Q: What is the target, and where does the antibody Fv sit on it?

A: It is a HotDog ACOT-type domain-containing protein, and the site spans strands, a helix and adjoining loops. All structures and outcomes here are computed predictions for that interface, not measurements.

Q: Numbering runs sequentially along each chain. The target is: MNSPLIKYSQIVMPQDANVLNTLFGGQMVSWMDIAAAKAVHRFLKGTPADAALTRAIDAIEFKETVHVGNWVNFESQVTSTGRSSINIQVDAYKETKSVERLLACTARFTFVSVKKSDDGSYLKIEHNKNI

The starting Fv is: VH: EVQLVESGGGLIQPGGSLRLSCVVSGFSYIIKEISWIRQAPGKGLEWVSVILSLIYTEYADSVKGRFTISRDSSQNTLYLQMNSLRAEDTAVYYCARELSEEYAWGQGTLVTVSS VL: DIQMTQSPSPLSASVGDRVTITCQASQDIGRDLNWYQQKPGKAPKLLIHDAYIRQAGVPSRFSGSGSGTDFTFTISSLQPEDIATYYCQQDISFLPTFGGGTKVEIK

Predicted starting complex, target first:
């Protein structure tokens, strides 16, 4: 069994959207980052890491316009790991009123496991965990 | 191919403000760690500020409280807002972006702070 | 804050000489150490990352080694175009620090 699929949902409110009631791309990506962070948090349990920071977001594809009042359902999963890195696939599904989930956005997130140093800054740390 | 172009440098008096811009071209929708680095004339390199993909930022102690790093809503432009400028802030300012196993550097923009 | 101590500085050598620059970190940084070359009036150029991995297009005469706190950068046979200042840089933290630089000159 690979890493577990983590689920997270948001409703699009007027403050999340432009004057045409279309969800801002930046807000979508910010929500996807939270979804990825949930997967990373679960993955790092029992490791020496205190936290993880998002280092990169790539392969971002916006596939469907999302509007105020739509629900967005996020699915995130750890796909690969390095010594301190954790790669997460995040898919965001727009939920239509009655039936179909439509893939609205997809992206790949890279997190780095960290430990808090005595001066409050973060240093990279090996998590030593595989999937 | 990723390219970075800095702008906004110039001559300013002590206590003044400048905003530097770094325009990142290449793949749209790539949000990666990006930094401002400076080099005073005849001196070594100093990492000034970094922003990771979205929110996490760090600053050198010499600029904390005076400088602010940010991105625009499109994520294609990085800013360094420099307030309360001092003579020791005189330097060439580079932006640099982490790309897998390397950093891509811009050509730099000169900031001169003098009376 | 992680201090990077670099030596020698400056350094003079003849064409064809083996040049060695050392870098010491104030704490264990694993292999998170980069080497940069900077020529006058130009932005720094990354030569070596992860202590020993050459960037694409970097000549094989450039090499790096080490881990933990002690690192070495070597030019196996110095060429005239290698006149530059060389910097080590840790990137284990998100605010990296540079060594003081080593200016390499031809005598």
């Amino acid at each position: 069994m690979n890493s577990p699929l983590i689920k997270y949902s948001q409703i699009v409110m007027p403050q999340d959207a432009n004057v045409l009631n279309t969800l801002f791309g930046g807000q979508m990506v910010s929500w996807m980052d939270i979804a990825a962070a949930k997967a990373v948090h679960r993955f790092l349990k029992g490791t020496p890491a205190d936290a993880a920071l998002t280092r990169a977001i790539d392969a971002i594809e916006f596939k469907e316009t999302v509007h105020v009042g739509n629900w967005v359902n996020f699915e995130s999963q750890v796909t690969s790991t390095g010594r301190s890195s954790i790669n997460i696939q995040v898919d965001a599904y727009k939920e239509t009123k009655s039936v179909e989930r439509l893939l609205a956005c997809t992206a790949r997130f890279t997190f780095v496991s960290v430990k808090k140093s005595d001066d409050g800054s973060y240093l990279k740390i090996e998590h030593n965990k595989n999937i | 191919e990723v390219q970075l172009v800095e702008s906004g440098g110039g001559l300013i008096q002590p206590g003044g403000s400048l905003r530097l811009s770094c325009v990142v071209s290449g793949f749209s929708y790539i949000i990666k760690e990006i930094s401002w680095i400076r080099q005073a004339p005849g001196k070594g390199l100093e990492w000034v500020s970094v922003i990771l993909s979205l929110i996490y930022t760090e600053y050198a102690d010499s600029v904390k409280g005076r400088f602010t790093i940010s991105r625009d809503s499109s994520q294609n432009t990085l800013y360094l807002q420099m307030n309360s400028l001092r003579a020791e802030d005189t330097a060439v300012y580079y932006c640099a972006r982490e790309l897998s196993e390397e950093y891509a550097w811009g050509q730099g923009t000169l900031v001169t702070v003098s009376s | 804050d992680i201090q990077m101590t670099q030596s020698p500085s400056p350094l003079s050598a003849s064409v064809g000489d083996r040049v060695t620059i050392t870098c010491q970190a104030s704490q264990d940084i694993g292999r998170d150490l980069n080497w940069y070359q900077q020529k006058p009036g130009k932005a720094p150029k990354l030569l070596i990352h992860d202590a020993y991995i050459r960037q694409a297009g970097v000549p094989s005469r450039f090499s790096g080694s080490g881990s933990g706190t002690d690192f070495t950068f070597t030019i196996s046979s110095l060429q005239p175009e290698d006149i530059a200042t060389y910097y080590c840089q840790q990137d284990i933290s998100f605010l990296p620090t540079f060594g003081g630089g080593t200016k390499v000159e031809i005598k």

What does heavy E98Y with light D32F do?

A: Heavy E98 in CDR-H3 grazes target R55, and light D32 in CDR-L1 has no lasting contact. The variant is predicted to bind more tightly and becomes the running best. Y98 rests against target R55, while F32 meets target S84, K124, I125 and E126. Both rings probably add buried surface, though their contributions cannot be separated.

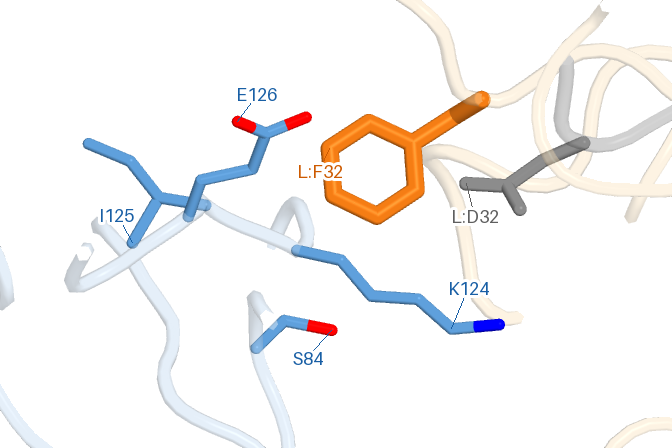
Light D32F beside target S84, K124, I125 and E126, with the old side chain gray, the new one orange and target residues blue. These views use one predicted model apiece and draw its polar contacts as dashes; a bond that most other predictions lack is treated as absent in the text.

Q: What about heavy E33P/L54A with light D50I?

A: Heavy E33 holds target R55 by a salt bridge and a backbone hydrogen bond, heavy L54 touches target D33 and I57, and light D50 pairs with target R83. Predicted binding is far worse, and the variant is dropped. No reliable pose emerges. Proline lacks a backbone NH, and removing both acids probably hurts too.

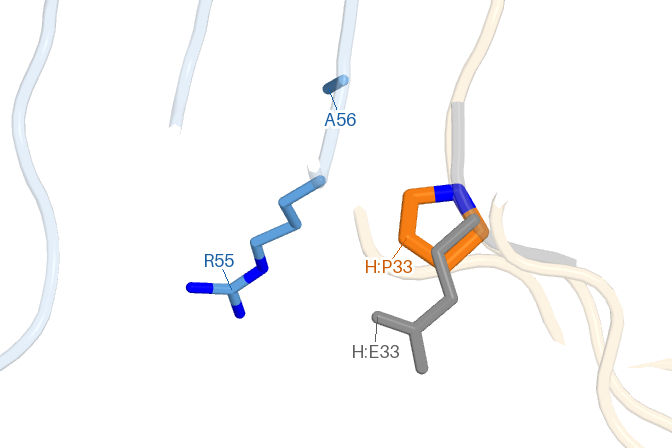
Heavy E33P beside target R55 and A56.

Q: And heavy Y98E with light F32I/F94Y?

A: This replaces both new rings, plus CDR-L3's F94, which lies against target L53, V112, V114, Y122 and K124. It is predicted to destabilize the complex greatly and is discarded. With no dependable pose, lost aromatic packing is only a plausible cause.

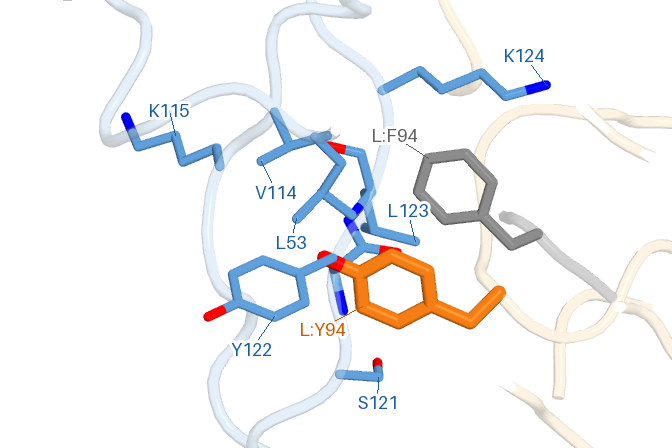
Light F94Y, laid onto the earlier design's pose, near target L53, V114, Y122 and K124.

Q: How does light I92Y fare?

A: I92 in CDR-L3 touches target L123 and bonds backbone to backbone with target K124. The variant is predicted to bind more weakly, so isoleucine stays. Tyrosine keeps those contacts, but heavy Y29 loses target I60. The local contacts offer no clear explanation.

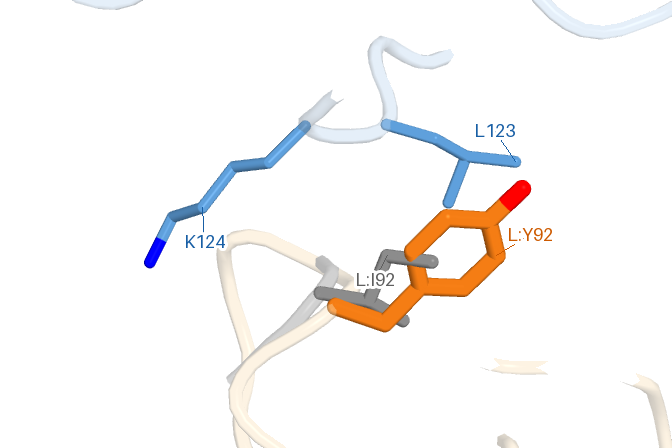
Light I92Y beside target L123 and K124.

Q: What happens with light P96G?

A: P96, also in CDR-L3, makes no persistent target contact. The replacement is predicted to be beneficial and joins the running best. Glycine makes none either, but light D91 gains a salt bridge to target K124, while heavy K32 loses one to target D58. A more flexible loop may let D91 settle better.

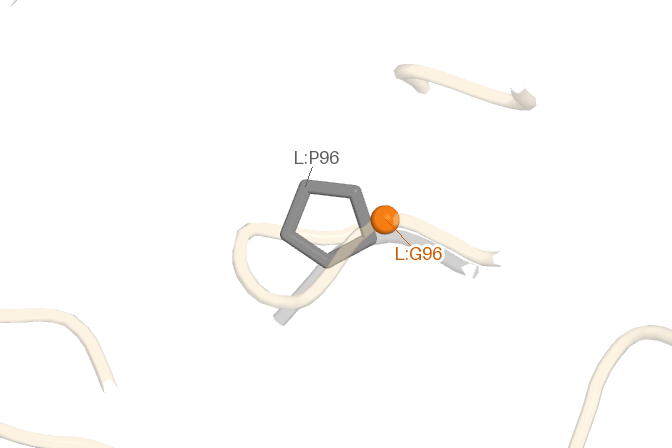
Light P96G, with no target residue near enough to draw.

Q: And light R31D?

A: R31 in CDR-L1 leans on target R83 despite their like charges. The replacement is predicted to be deleterious, so arginine remains. Aspartate forms a salt bridge with R83 but sits near target E126, whose repulsion may offset it. Light F94 also loses target Y122.

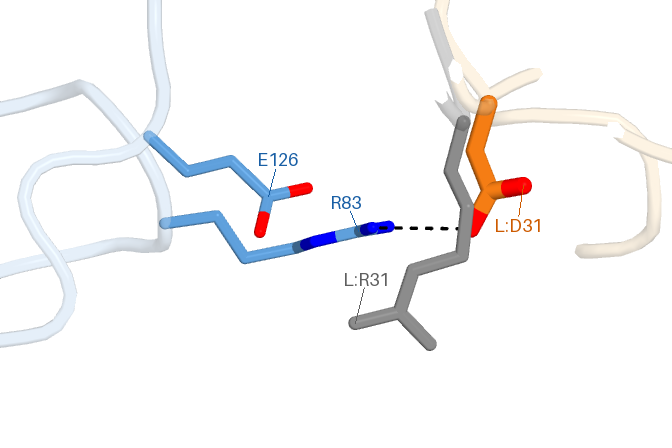
Light R31D beside target R83 and E126.

Q: What of heavy I31Y/S53G with light D91S?

A: Heavy I31 in CDR-H1 touches target I57 and bonds to its backbone, heavy S53 in CDR-H2 meets target T54, and light D91 pairs with target K124. The set is predicted to be neutral and is not kept. Y31 adds target V29 and I60, and G53 bonds to the backbone of T54. Losing D91's salt bridge may cancel those gains.

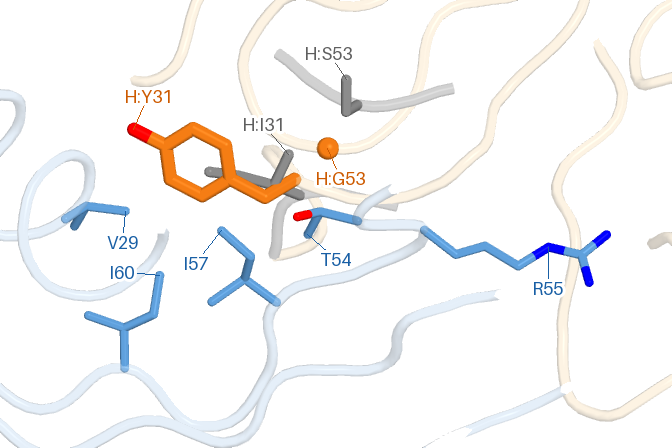
Heavy I31Y/S53G among target V29, T54, R55, I57 and I60.

Q: How about heavy I31L/L52E with light F94W?

A: Heavy I31 holds target I57, heavy L52 touches target L53, and light F94 covers the patch around L53, V112 and V114. This variant is predicted to bind far more weakly and is set aside. L31 loses steady contact, while W94 keeps the patch and adds target R55. E52 bonds to target T54's backbone but puts a charge against nonpolar L53, which may be costly.

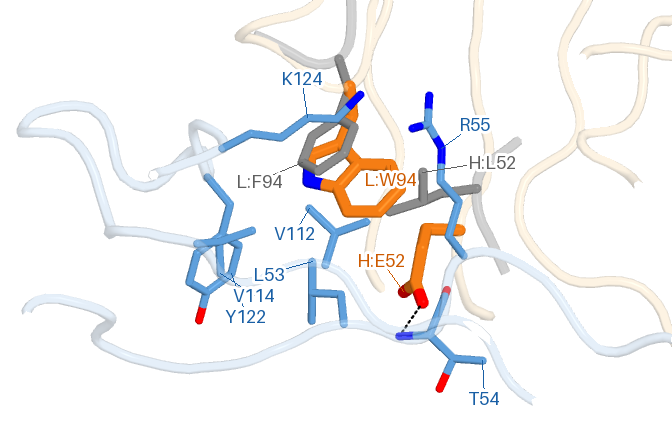
Light F94W and heavy L52E near target L53, T54, R55, V112 and V114.

Q: And heavy I31Y/L52M/S53G?

A: The old residues touch target I57, L53 and T54, respectively. The combination is predicted to stabilize the complex and becomes the running best. Y31 spreads over target V29, I57 and I60, though without the backbone bond, and M52 reaches target R55 as well as L53. The advantage over the earlier I31Y/S53G variant could come from methionine, from retaining light D91, or both.

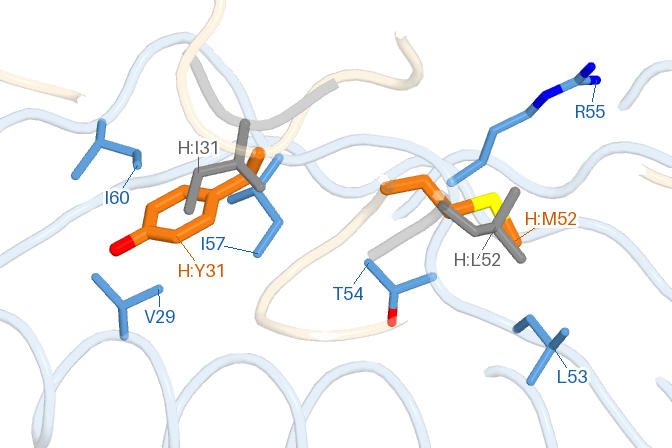
Heavy I31Y/L52M among target V29, L53, R55, I57 and I60.

Q: What does heavy Y29V/K32Q/L99Y do?

A: K32 in CDR-H1 rests on target A56 and D58, while Y29 and L99 have no steady partner. Predicted binding is tighter, and all three carry forward. Q32 hydrogen-bonds to target D58 and the backbone of I57. Heavy Y31 and G53 gain backbone bonds to target I57 and R55, as heavy E33 loses its own. Glutamine's amide plausibly suits this strand, but its effect is not isolated.

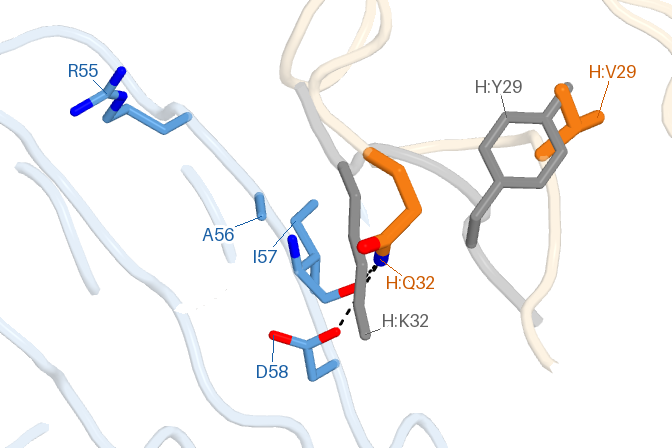
Heavy Y29V/K32Q near target R55, A56, I57 and D58.

Q: And heavy Y31R with light F32L/I92L?

A: Heavy Y31 covers target V29, I57 and I60, light F32 meets target S84 and K124 through E126, and light I92 touches target L123. The variant is predicted to bind far worse, leaving the running best unchanged. R31 loses V29, L32 merely brushes K124, and L92 keeps its contacts. The missing rings are the likely cause.

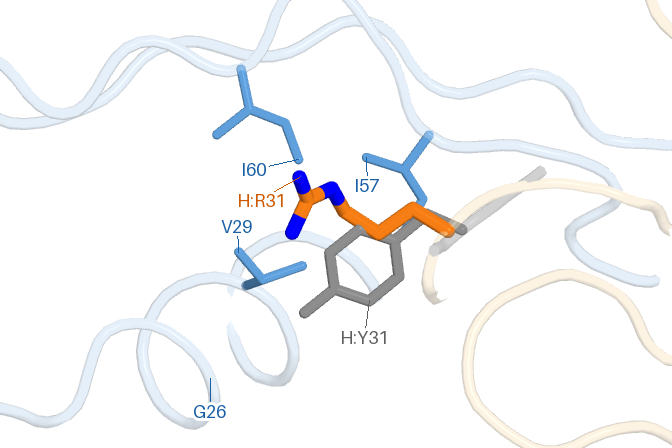
Heavy Y31R beside target G26, V29, I57 and I60.

Q: What about heavy Y31I with light F94M?

A: Y31 covers that same surface, and F94 touches target L53, V112, V114 and K124. The pair is predicted to be deleterious and is dropped. I31 gives up target V29 and I60, and M94 gives up both valines of its patch, suggesting that these side chains cover too little nonpolar surface.

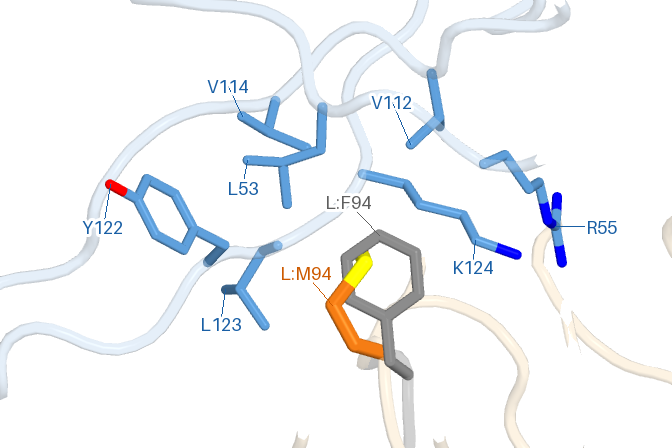
Light F94M near target L53, V112, V114 and K124.

Q: What does light I92L do alone?

A: I92 has its contact with target L123 and its backbone bond to K124. Predicted binding is essentially unchanged, and isoleucine stays. Leucine preserves both interactions, which points to heavy Y31R, light F32L or both for the earlier large loss.

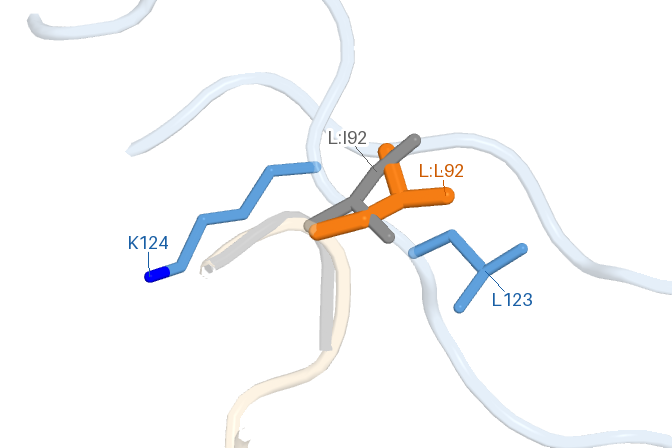
Light I92L beside target L123 and K124.

Q: And light R31K?

A: R31 lies against target R83. The replacement is predicted to be neutral and is not adopted. Lysine only skims target R83 and E126. Given aspartate's result, charge may matter more here than close packing.

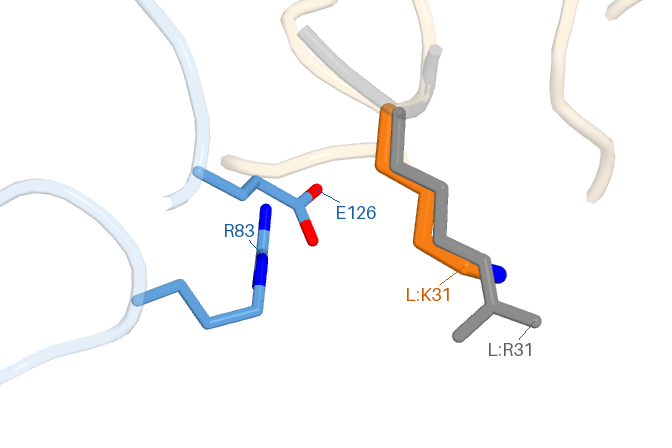
Light R31K beside target R83 and E126.

Q: How does light F94Y fare alone?

A: F94 sits on target L53, V112, V114 and K124. The variant is predicted to bind more weakly, so phenylalanine remains. Tyrosine loses both valines, probably because its hydroxyl fits poorly on this nonpolar patch.

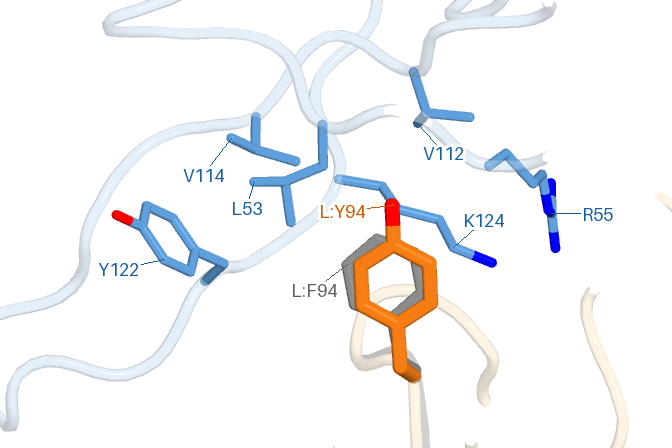
Light F94Y near target L53, V112, V114 and K124.

Q: Which design is best overall?

A: It carries heavy Y29V/I31Y/K32Q/L52M/S53G/E98Y/L99Y and light D32F/P96G, and is predicted to bind far better than the start. Its sequence is: VH: EVQLVESGGGLIQPGGSLRLSCVVSGFSVIYQEISWIRQAPGKGLEWVSVIMGLIYTEYADSVKGRFTISRDSSQNTLYLQMNSLRAEDTAVYYCARYYSEEYAWGQGTLVTVSS VL: DIQMTQSPSPLSASVGDRVTITCQASQDIGRFLNWYQQKPGKAPKLLIHDAYIRQAGVPSRFSGSGSGTDFTFTISSLQPEDIATYYCQQDISFLGTFGGGTKVEIK

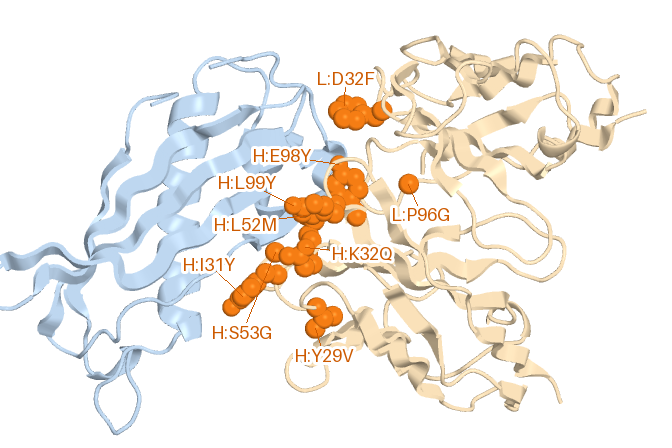
The final complex, with the target pale blue, the binder pale orange and side chains that differ from the start as orange spheres.

Q: What does this target want from a binder?

A: The predictions favor aromatic rings at heavy 31, over target V29, I57 and I60, and at light 32, against target S84 and K124 through E126. Light 94 does best as phenylalanine on target L53, V112 and V114.

Along the target strand from R55 to D58, they favor hydrogen bonds from heavy Y31, Q32 and G53, with heavy M52 and Y98 against R55. The preferred design also keeps acids at heavy 33, light 50 and light 91, opposite target R55, R83 and K124, and glycine at light 96. Light 92 accepts isoleucine or leucine, and light 31 arginine or lysine.

They disfavor tyrosine at light 92 or 94, aspartate at light 31, and combinations that strip away the rings or several salt bridges.